The target was a bacterial RNA polymerase-binding regulatory protein of the Spx/MgsR family. Its site combined helical surfaces with several loops and was rich in lysine and arginine. All structures and binding effects described here were computational predictions, not measurements.

Target sequence: MALTVYGIPTCGTCKKACQWLDSHGIAYSFVNTKLNPPNRETIADWVNTLGAKPMRNTSGQSYRALGDEKKTWTDDQWIDAFAADAMLLKRPLWVKDSQAVLVGFRASDDELKVALG

The starting binder, an 87-residue minibinder and the first parent sequence: SEEEERQFFERVKNKVHEANEFADDVIIKAKKKGGKESEKIIKKLYEEFKVLDKFQEGLDQYNADDKQLSKMERYLDRLERKYRKYL

Predicted structure:
């Protein structure tokens, strides 16, 4: 099993997610999306699995700077936006065996174990 | 417990995301309507964004106790109630 966590190392939620993985003895790789933004094909795979809506980071300047048309964007247009600015991606994003399985860190311990199992 | 603390913290963080999206939706609708009342609403919402940004900074650093999280939630609920009528 290959688990990758996508996020920003200074983000508190990302830090807590990594601490949780460490405390449960779960091996993972961490990808800093600010330094190593995922390409369009990778983002498209994630959006096709999860949908764009749960992946949107709607807090902060990146989202506000988008034009009013964002309200009518399709998932494909959101894939373009995510590829252009990884700060629009909600974090952490959890990828197991190359498949996106979760966004964020609100899931219960039991839900996390099921998703990662 | 750590899980209960995490769930509370992450619930408030999610509400900040929702509040940002809601406020942005109100601004978009106010821009389409136009006029002096809409200009006032837009200005007020930009002040609300300053508060939301402070909340996000604390939440990003996991730097908020339960009292602070509760105050944030109450503010976020009040913001939604105050501006819902403009959608």
């Amino acid at each position: 099993m290959a688990l990758t966590v996508y996020g920003i190392p200074t983000c508190g939620t990302c830090k807590k997610a990594c601490q949780w993985l460490d405390s449960h003895g779960i091996a993972y790789s961490f990808v800093n999306t600010k330094l190593n933004p995922p390409n369009r094909e990778t983002i498209a795979d994630w959006v096709n699995t999860l949908g764009a809506k749960p992946m949107r980071n709607t807090s902060g300047q990146s989202y506000r700077a988008l034009g009013d048309e964002k309200k009518t964007w399709t998932d494909d247009q959101w894939i373009d936006a995510f590829a252009a600015d990884a700060m629009l991606l909600k974090r952490p994003l959890w990828v197991k065996d190359s498949q996106a399985v979760l966004v964020g860190f609100r899931a219960s311990d039991d839900e996390l174990k099921v998703a990662l199992g | 417990s750590e899980e209960e603390e995490r769930q509370f913290f992450e619930r408030v963080k999610n509400k900040v995301h929702e509040a940002n999206e809601f406020a942005d939706d109100v601004i978009i609708k106010a821009k389409k309507k136009g006029g002096k009342e809409s200009e006032k609403i837009i200005k007020k919402l930009y002040e609300e964004f300053k508060v939301l940004d402070k909340f996000q900074e604390g939440l990003d650093q996991y730097n908020a106790d339960d009292k602070q999280l509760s105050k944030m939630e109450r503010y976020l609920d009040r913001l939604e109630r105050k501006y819902r009528k403009y959608l």

The first candidate changed Asp25 to Tyr in the binder's first helix, where the aspartate formed a salt bridge with target Lys71. The predicted loss was large, and the complex could not be modelled with confidence. Removing the negative charge, adding a bulky ring, or both probably disrupted this end of the interface.

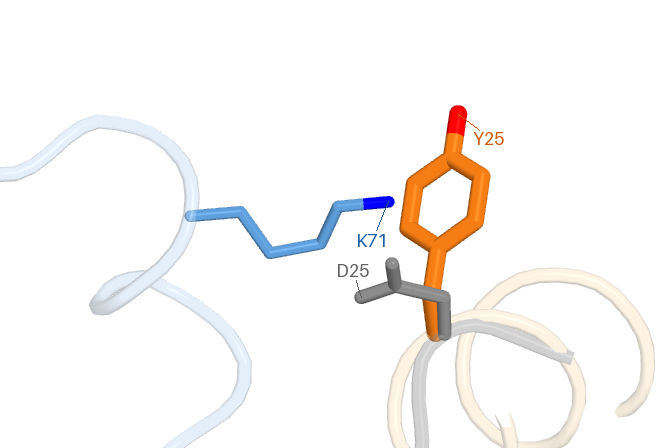
Asp25 to Tyr, overlaid on the parent's pose near Lys71, with the old side chain gray, the new one orange and target residues blue. These views use one predicted model apiece and draw its polar contacts as dashes; some don't hold up in repeat predictions, and the text doesn't count them.

Next came Arg6 to Ala with Asp24 to Lys. Arg6 hydrogen-bonded to the backbone of target Phe105 and Ala107, lay against Phe105 and paired with Asp109; Asp24 met target Tyr63 and Lys70. This brought a large predicted loss and no reliable pose. Either substitution could have been responsible, since alanine gave up the arginine's contacts and lysine would face a like charge.

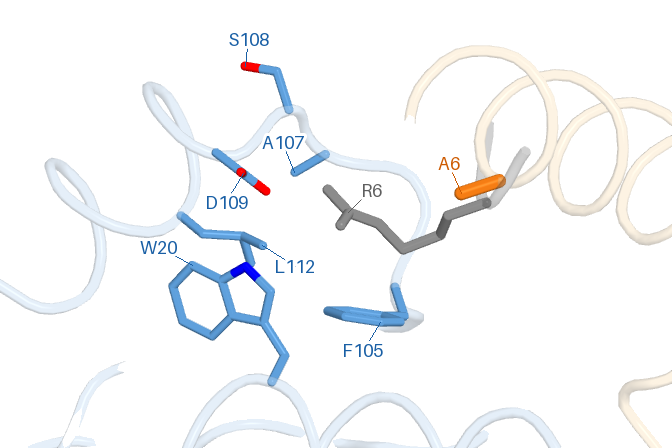
Arg6 to Ala, overlaid on the parent's pose near target Phe105, Ala107 and Asp109.

The third candidate combined Arg6 to Lys, Arg11 to Asp, Asn20 to Glu and Glu21 to Ser. Beyond Arg6's network, the old residues touched target Arg106, Ser59 and Arg64, and Thr58, respectively. Predicted binding fell sharply, leaving the binder's placement uncertain. Lysine kept arginine's charge without its broad hydrogen-bonding group, one possible cause among several.

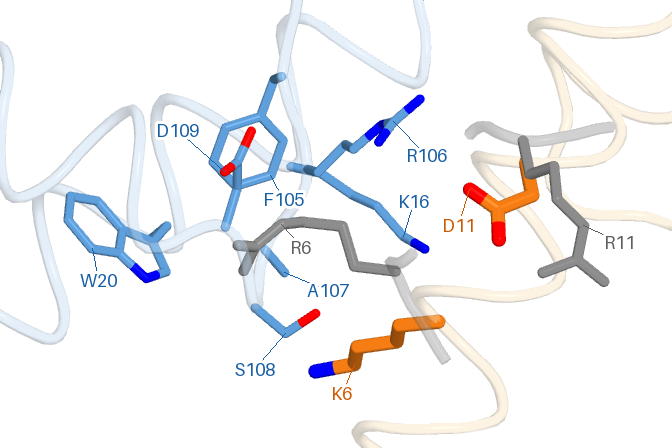
Arg6 to Lys and Arg11 to Asp, near target Phe105, Arg106 and Asp109.

His17 to Trp replaced a first-helix residue that bonded with the target's Asn57 and Thr58 and rested on Ser59. The prediction was essentially unchanged. Tryptophan still bonded to Asn57 and Thr58 and reached Lys90, suggesting that this position had room to spare.

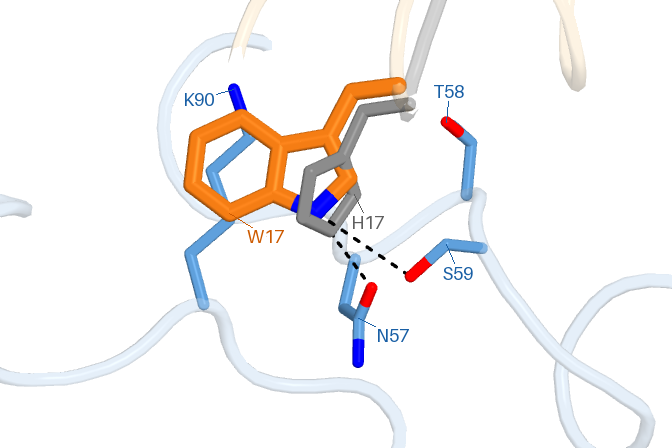
His17 to Trp beside target Asn57, Thr58, Ser59 and Lys90.

Another candidate made Arg6 to Trp, Glu10 to Thr, Arg11 to Tyr and Asn20 to Arg. Glu10 bonded to target Thr13 and lay against Phe105 and Arg106; the others held the contacts already described. A large predicted loss followed, with no dependable pose. Shortening Glu10 or placing arginine near target Arg64 might have hurt, but neither was tested alone.

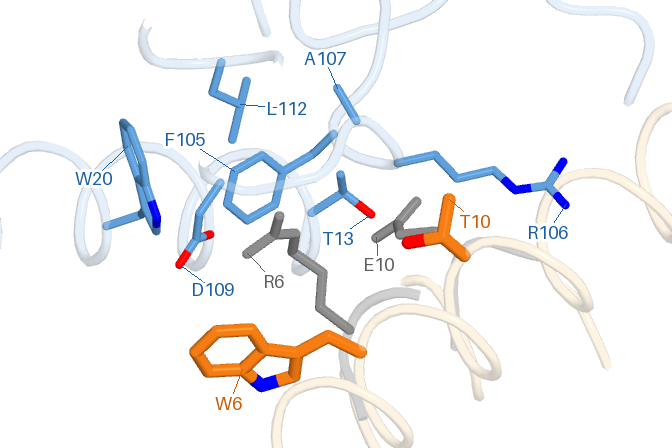
Arg6 to Trp and Glu10 to Thr, overlaid on the parent's pose near target Thr13, Phe105 and Arg106.

Gln7 to Leu altered a first-helix residue that only grazed target residues 106 to 108. It gave a predicted gain and became the parent sequence. Leucine made little more contact, although binder Asn14 now met Arg106 and Glu3 bonded to the Asp109 backbone. Leucine's preference for helices may have helped, but its contacts did not explain the gain.

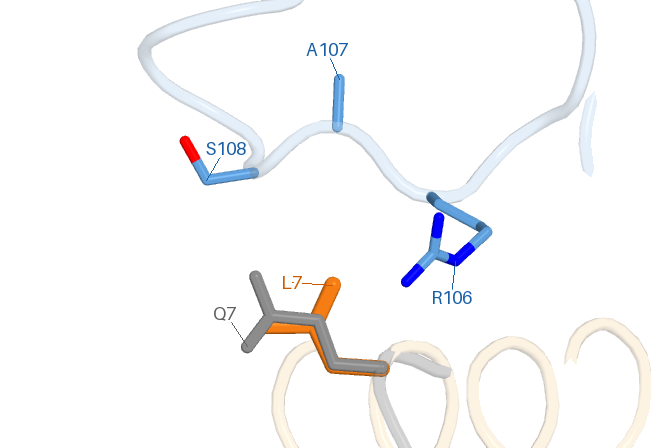
Gln7 to Leu beside target Arg106, Ala107 and Ser108.

Lys13 to Gln and Asn20 to Trp replaced hydrogen-bond partners of target Thr13 and Arg64, respectively. The result was a predicted loss. Tryptophan spread across target Thr58, Ser59 and Arg64, while both old bonds vanished, along with those from binder Glu10 to Thr13 and His17 to Asn57. The large ring may have nudged the helix out of place.

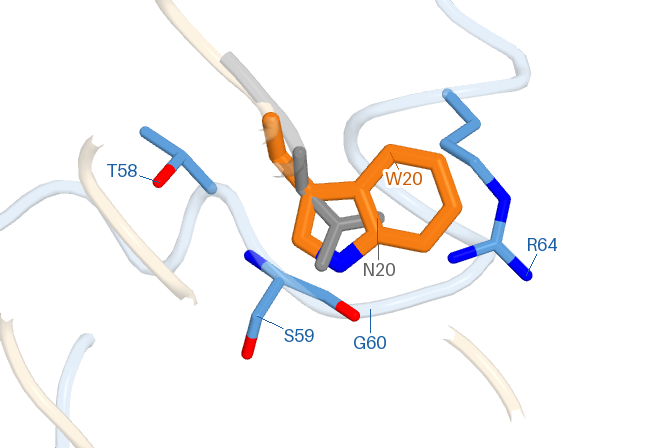
Asn20 to Trp against target Thr58, Ser59 and Arg64.

Arg11 to Glu was then paired with His17 to Ala. Arg11 now only brushed target Arg106, whereas His17 engaged target residues 57 to 59. A predicted gain carried both into the parent sequence. Glu11 remained peripheral and Ala17 kept just its backbone bond to Thr58, so histidine's side-chain bonds appeared dispensable. Reversing the charge near Arg106 may have relieved repulsion.

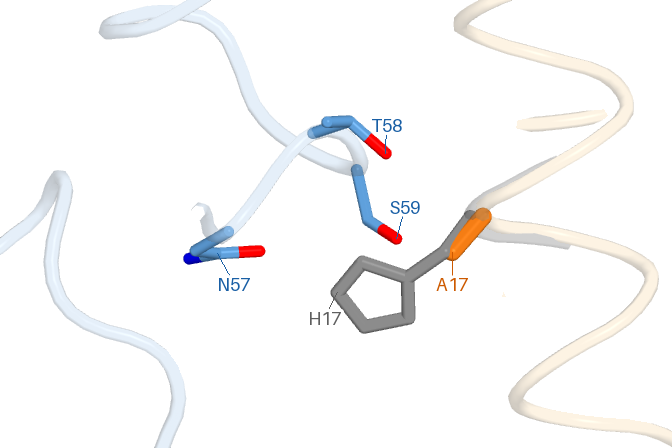
His17 to Ala beside target Asn57, Thr58 and Ser59.

The next candidate introduced Glu3 to Leu and Lys13 to Leu in the first helix, and Phe49 to Tyr and Asp60 to Phe in the second. The old residues contacted target Asp109, Thr13, Arg64 and Gly12, respectively. Together they produced a large predicted loss. Both leucines barely reached the target, Tyr49 stayed on Arg64, and Phe60 added contact with Cys11. Lost polar groups may have outweighed that packing, though no single cause was isolated.

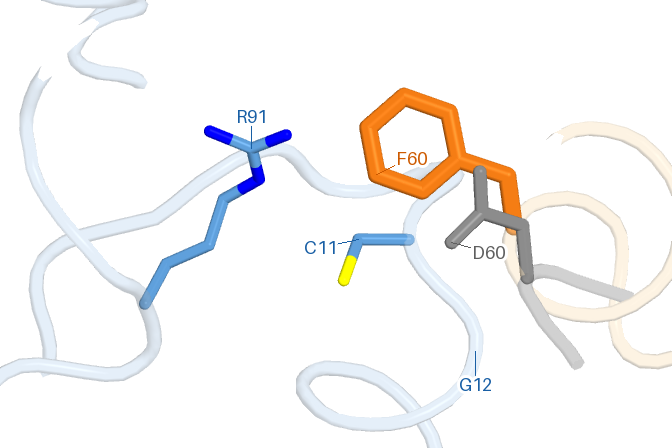
Asp60 to Phe near target Cys11, Gly12 and Arg91.

Asp65 to Thr changed a binder loop residue with no lasting target contact. Predicted binding held level. Threonine also stayed clear of the target, which probably explained the indifference.

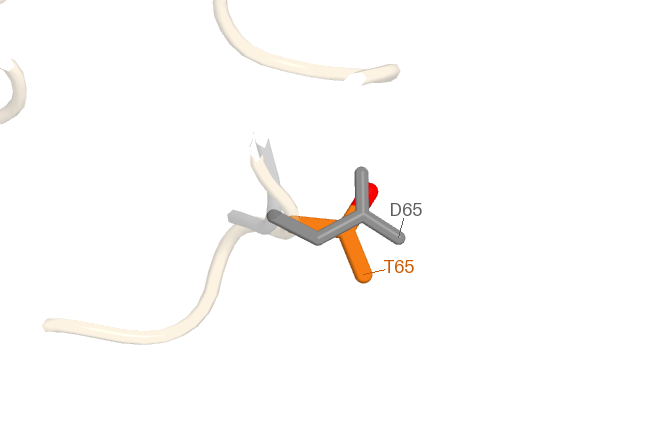
Asp65 to Thr, with no target residue close enough to draw.

Lys13 to Val, Asn14 to Asp, Asn20 to Ala and Tyr62 to Leu came together. The first three touched target Thr13, Arg106, and Ser59 and Arg64, respectively; Tyr62, in a loop, covered target Gly12, Thr13 and Lys16. This candidate showed a predicted gain and became the parent sequence. Asp14 formed salt bridges with target Lys90 and Arg106, Ala20 stayed on Ser59, Leu62 met Gly12, Lys15 and Lys16, and Val13 made little contact. The new charge pairing was a plausible cause, but the credit belonged to the group.

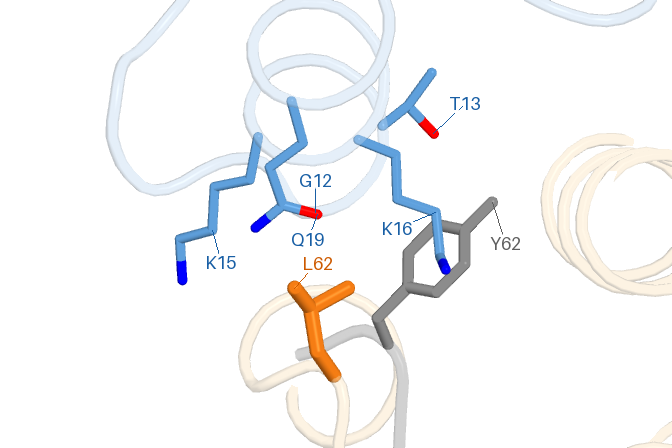
Tyr62 to Leu near target Gly12, Lys15 and Lys16.

Ala17 to Gln, Ala20 to Asn, Glu21 to Gln and Gln61 to Asp followed. The alanines sat against target Ser59, Glu21 touched Thr58 and Tyr63 and paired with Lys71, and Gln61 skimmed Lys15. Neither gain nor loss was predicted. Gln17 bonded to target Asn57 and Asn20 to Arg64, perhaps offsetting the salt bridge lost at position 21; Asp61 remained marginal.

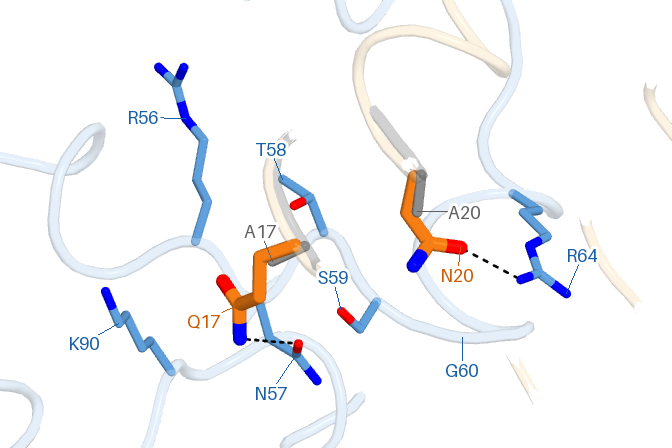
Ala17 to Gln and Ala20 to Asn near target Asn57, Ser59 and Arg64.

Asp60 to Ile replaced a second-helix residue that lay against target Cys11 and hydrogen-bonded with Gly12 and Lys15. On its own, it caused a predicted loss. Only a bond between its backbone and that of Gly12 remained, suggesting that the start of this target helix suited a small polar side chain better than a branched hydrophobic one.

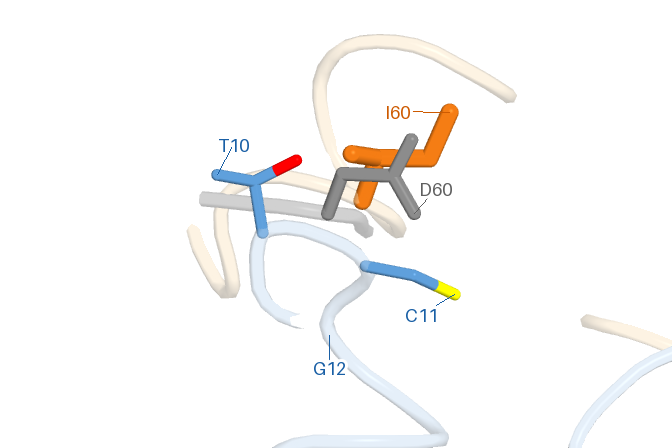
Asp60 to Ile beside target Thr10, Cys11 and Gly12.

Glu21 to Ser was combined with Gln56 to Leu. Glu21 held target Thr58, Tyr63 and Lys71, while Gln56 scarcely reached Ser59. The predicted loss was large, and no trustworthy pose emerged. Since glutamine had been tolerated at position 21, serine's shortness was a likelier problem than its lack of charge, though Leu56 could also have contributed.

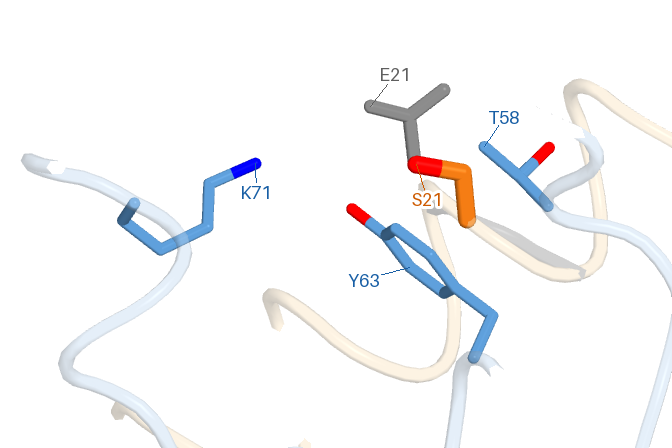
Glu21 to Ser, overlaid on the parent's pose near target Thr58, Tyr63 and Lys71.

Leu59 to Gln altered a second-helix residue with only glancing contact to target Gly12. It led to a predicted loss. Glutamine had no steady partner, and contacts from binder Ile28 to Lys71 and Asp60 to Lys15 disappeared as others formed. Leucine may have supported the binder's own packing.

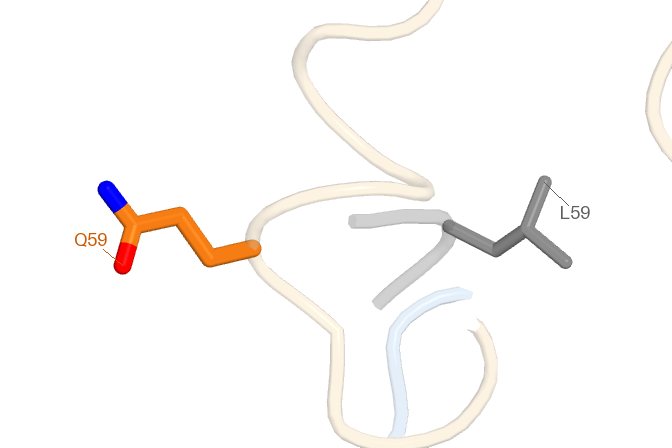
Leu59 to Gln, with the old binder overlaid on the new pose and no target residue close enough to draw.

Arg6 to Tyr and Ala17 to Gln revisited the residues facing target Phe105, Ala107 and Asp109, and Thr58 and Ser59, respectively. The prediction stayed about the same. Tyr6 packed against target Trp20 and Phe105 and hydrogen-bonded to Ala107 and Asp109, while Gln17 added packing on Thr58. A ring with a hydroxyl apparently could stand in for arginine without the salt bridge.

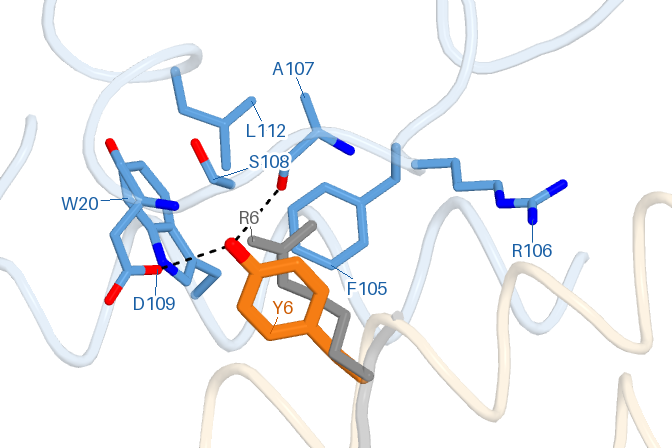
Arg6 to Tyr among target Trp20, Phe105, Ala107 and Asp109.

Phe22 to Val changed a first-helix residue with no steady target contact, alongside Asp60 to Asn at target Cys11, Gly12 and Lys15. Predicted binding barely moved. Val22 stayed off the interface and Asn60 kept the aspartate's contacts, implying that shape and hydrogen bonding mattered more than charge at position 60.

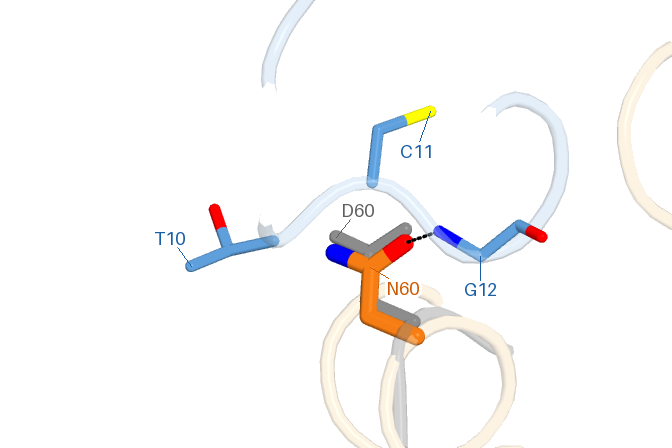
Asp60 to Asn beside target Thr10, Cys11 and Gly12.

The best design, a large predicted gain over the start with a confidently modelled interface, carried Gln7 to Leu, Arg11 to Glu, Lys13 to Val, Asn14 to Asp, His17 to Ala, Asn20 to Ala and Tyr62 to Leu.

Final sequence: SEEEERLFFEEVVDKVAEAAEFADDVIIKAKKKGGKESEKIIKKLYEEFKVLDKFQEGLDQLNADDKQLSKMERYLDRLERKYRKYL

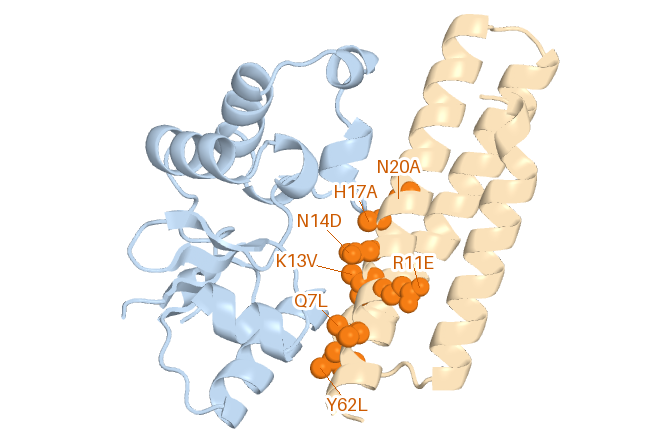
The final complex, with the target pale blue, the binder pale orange and side chains that differ from the start as orange spheres.

Overall, the predictions favored an acidic binder face against this basic site: Glu10, Glu11 and Asp14 around target Arg106, Glu21 and Asp25 at Lys71, Asp24 at Lys70, and Asp53 at Arg64. Of these, only Asp25 was substituted alone. Binder position 6 suited arginine or tyrosine, both able to pack on target Phe105 and donate hydrogen bonds nearby, and position 60 suited aspartate or asparagine. Alanine sufficed at 17 and 20, with 17 also accepting larger residues, while leucine was favored at 7 and 59 and fitted at 62. The predictions argued against tyrosine at 25, hydrophobic residues at 60 and glutamine at 59. Less certainly, because they came in combinations, they also disfavored alanine, lysine or tryptophan at 6, bulky or charged residues at 20, serine at 21 and lysine at 24.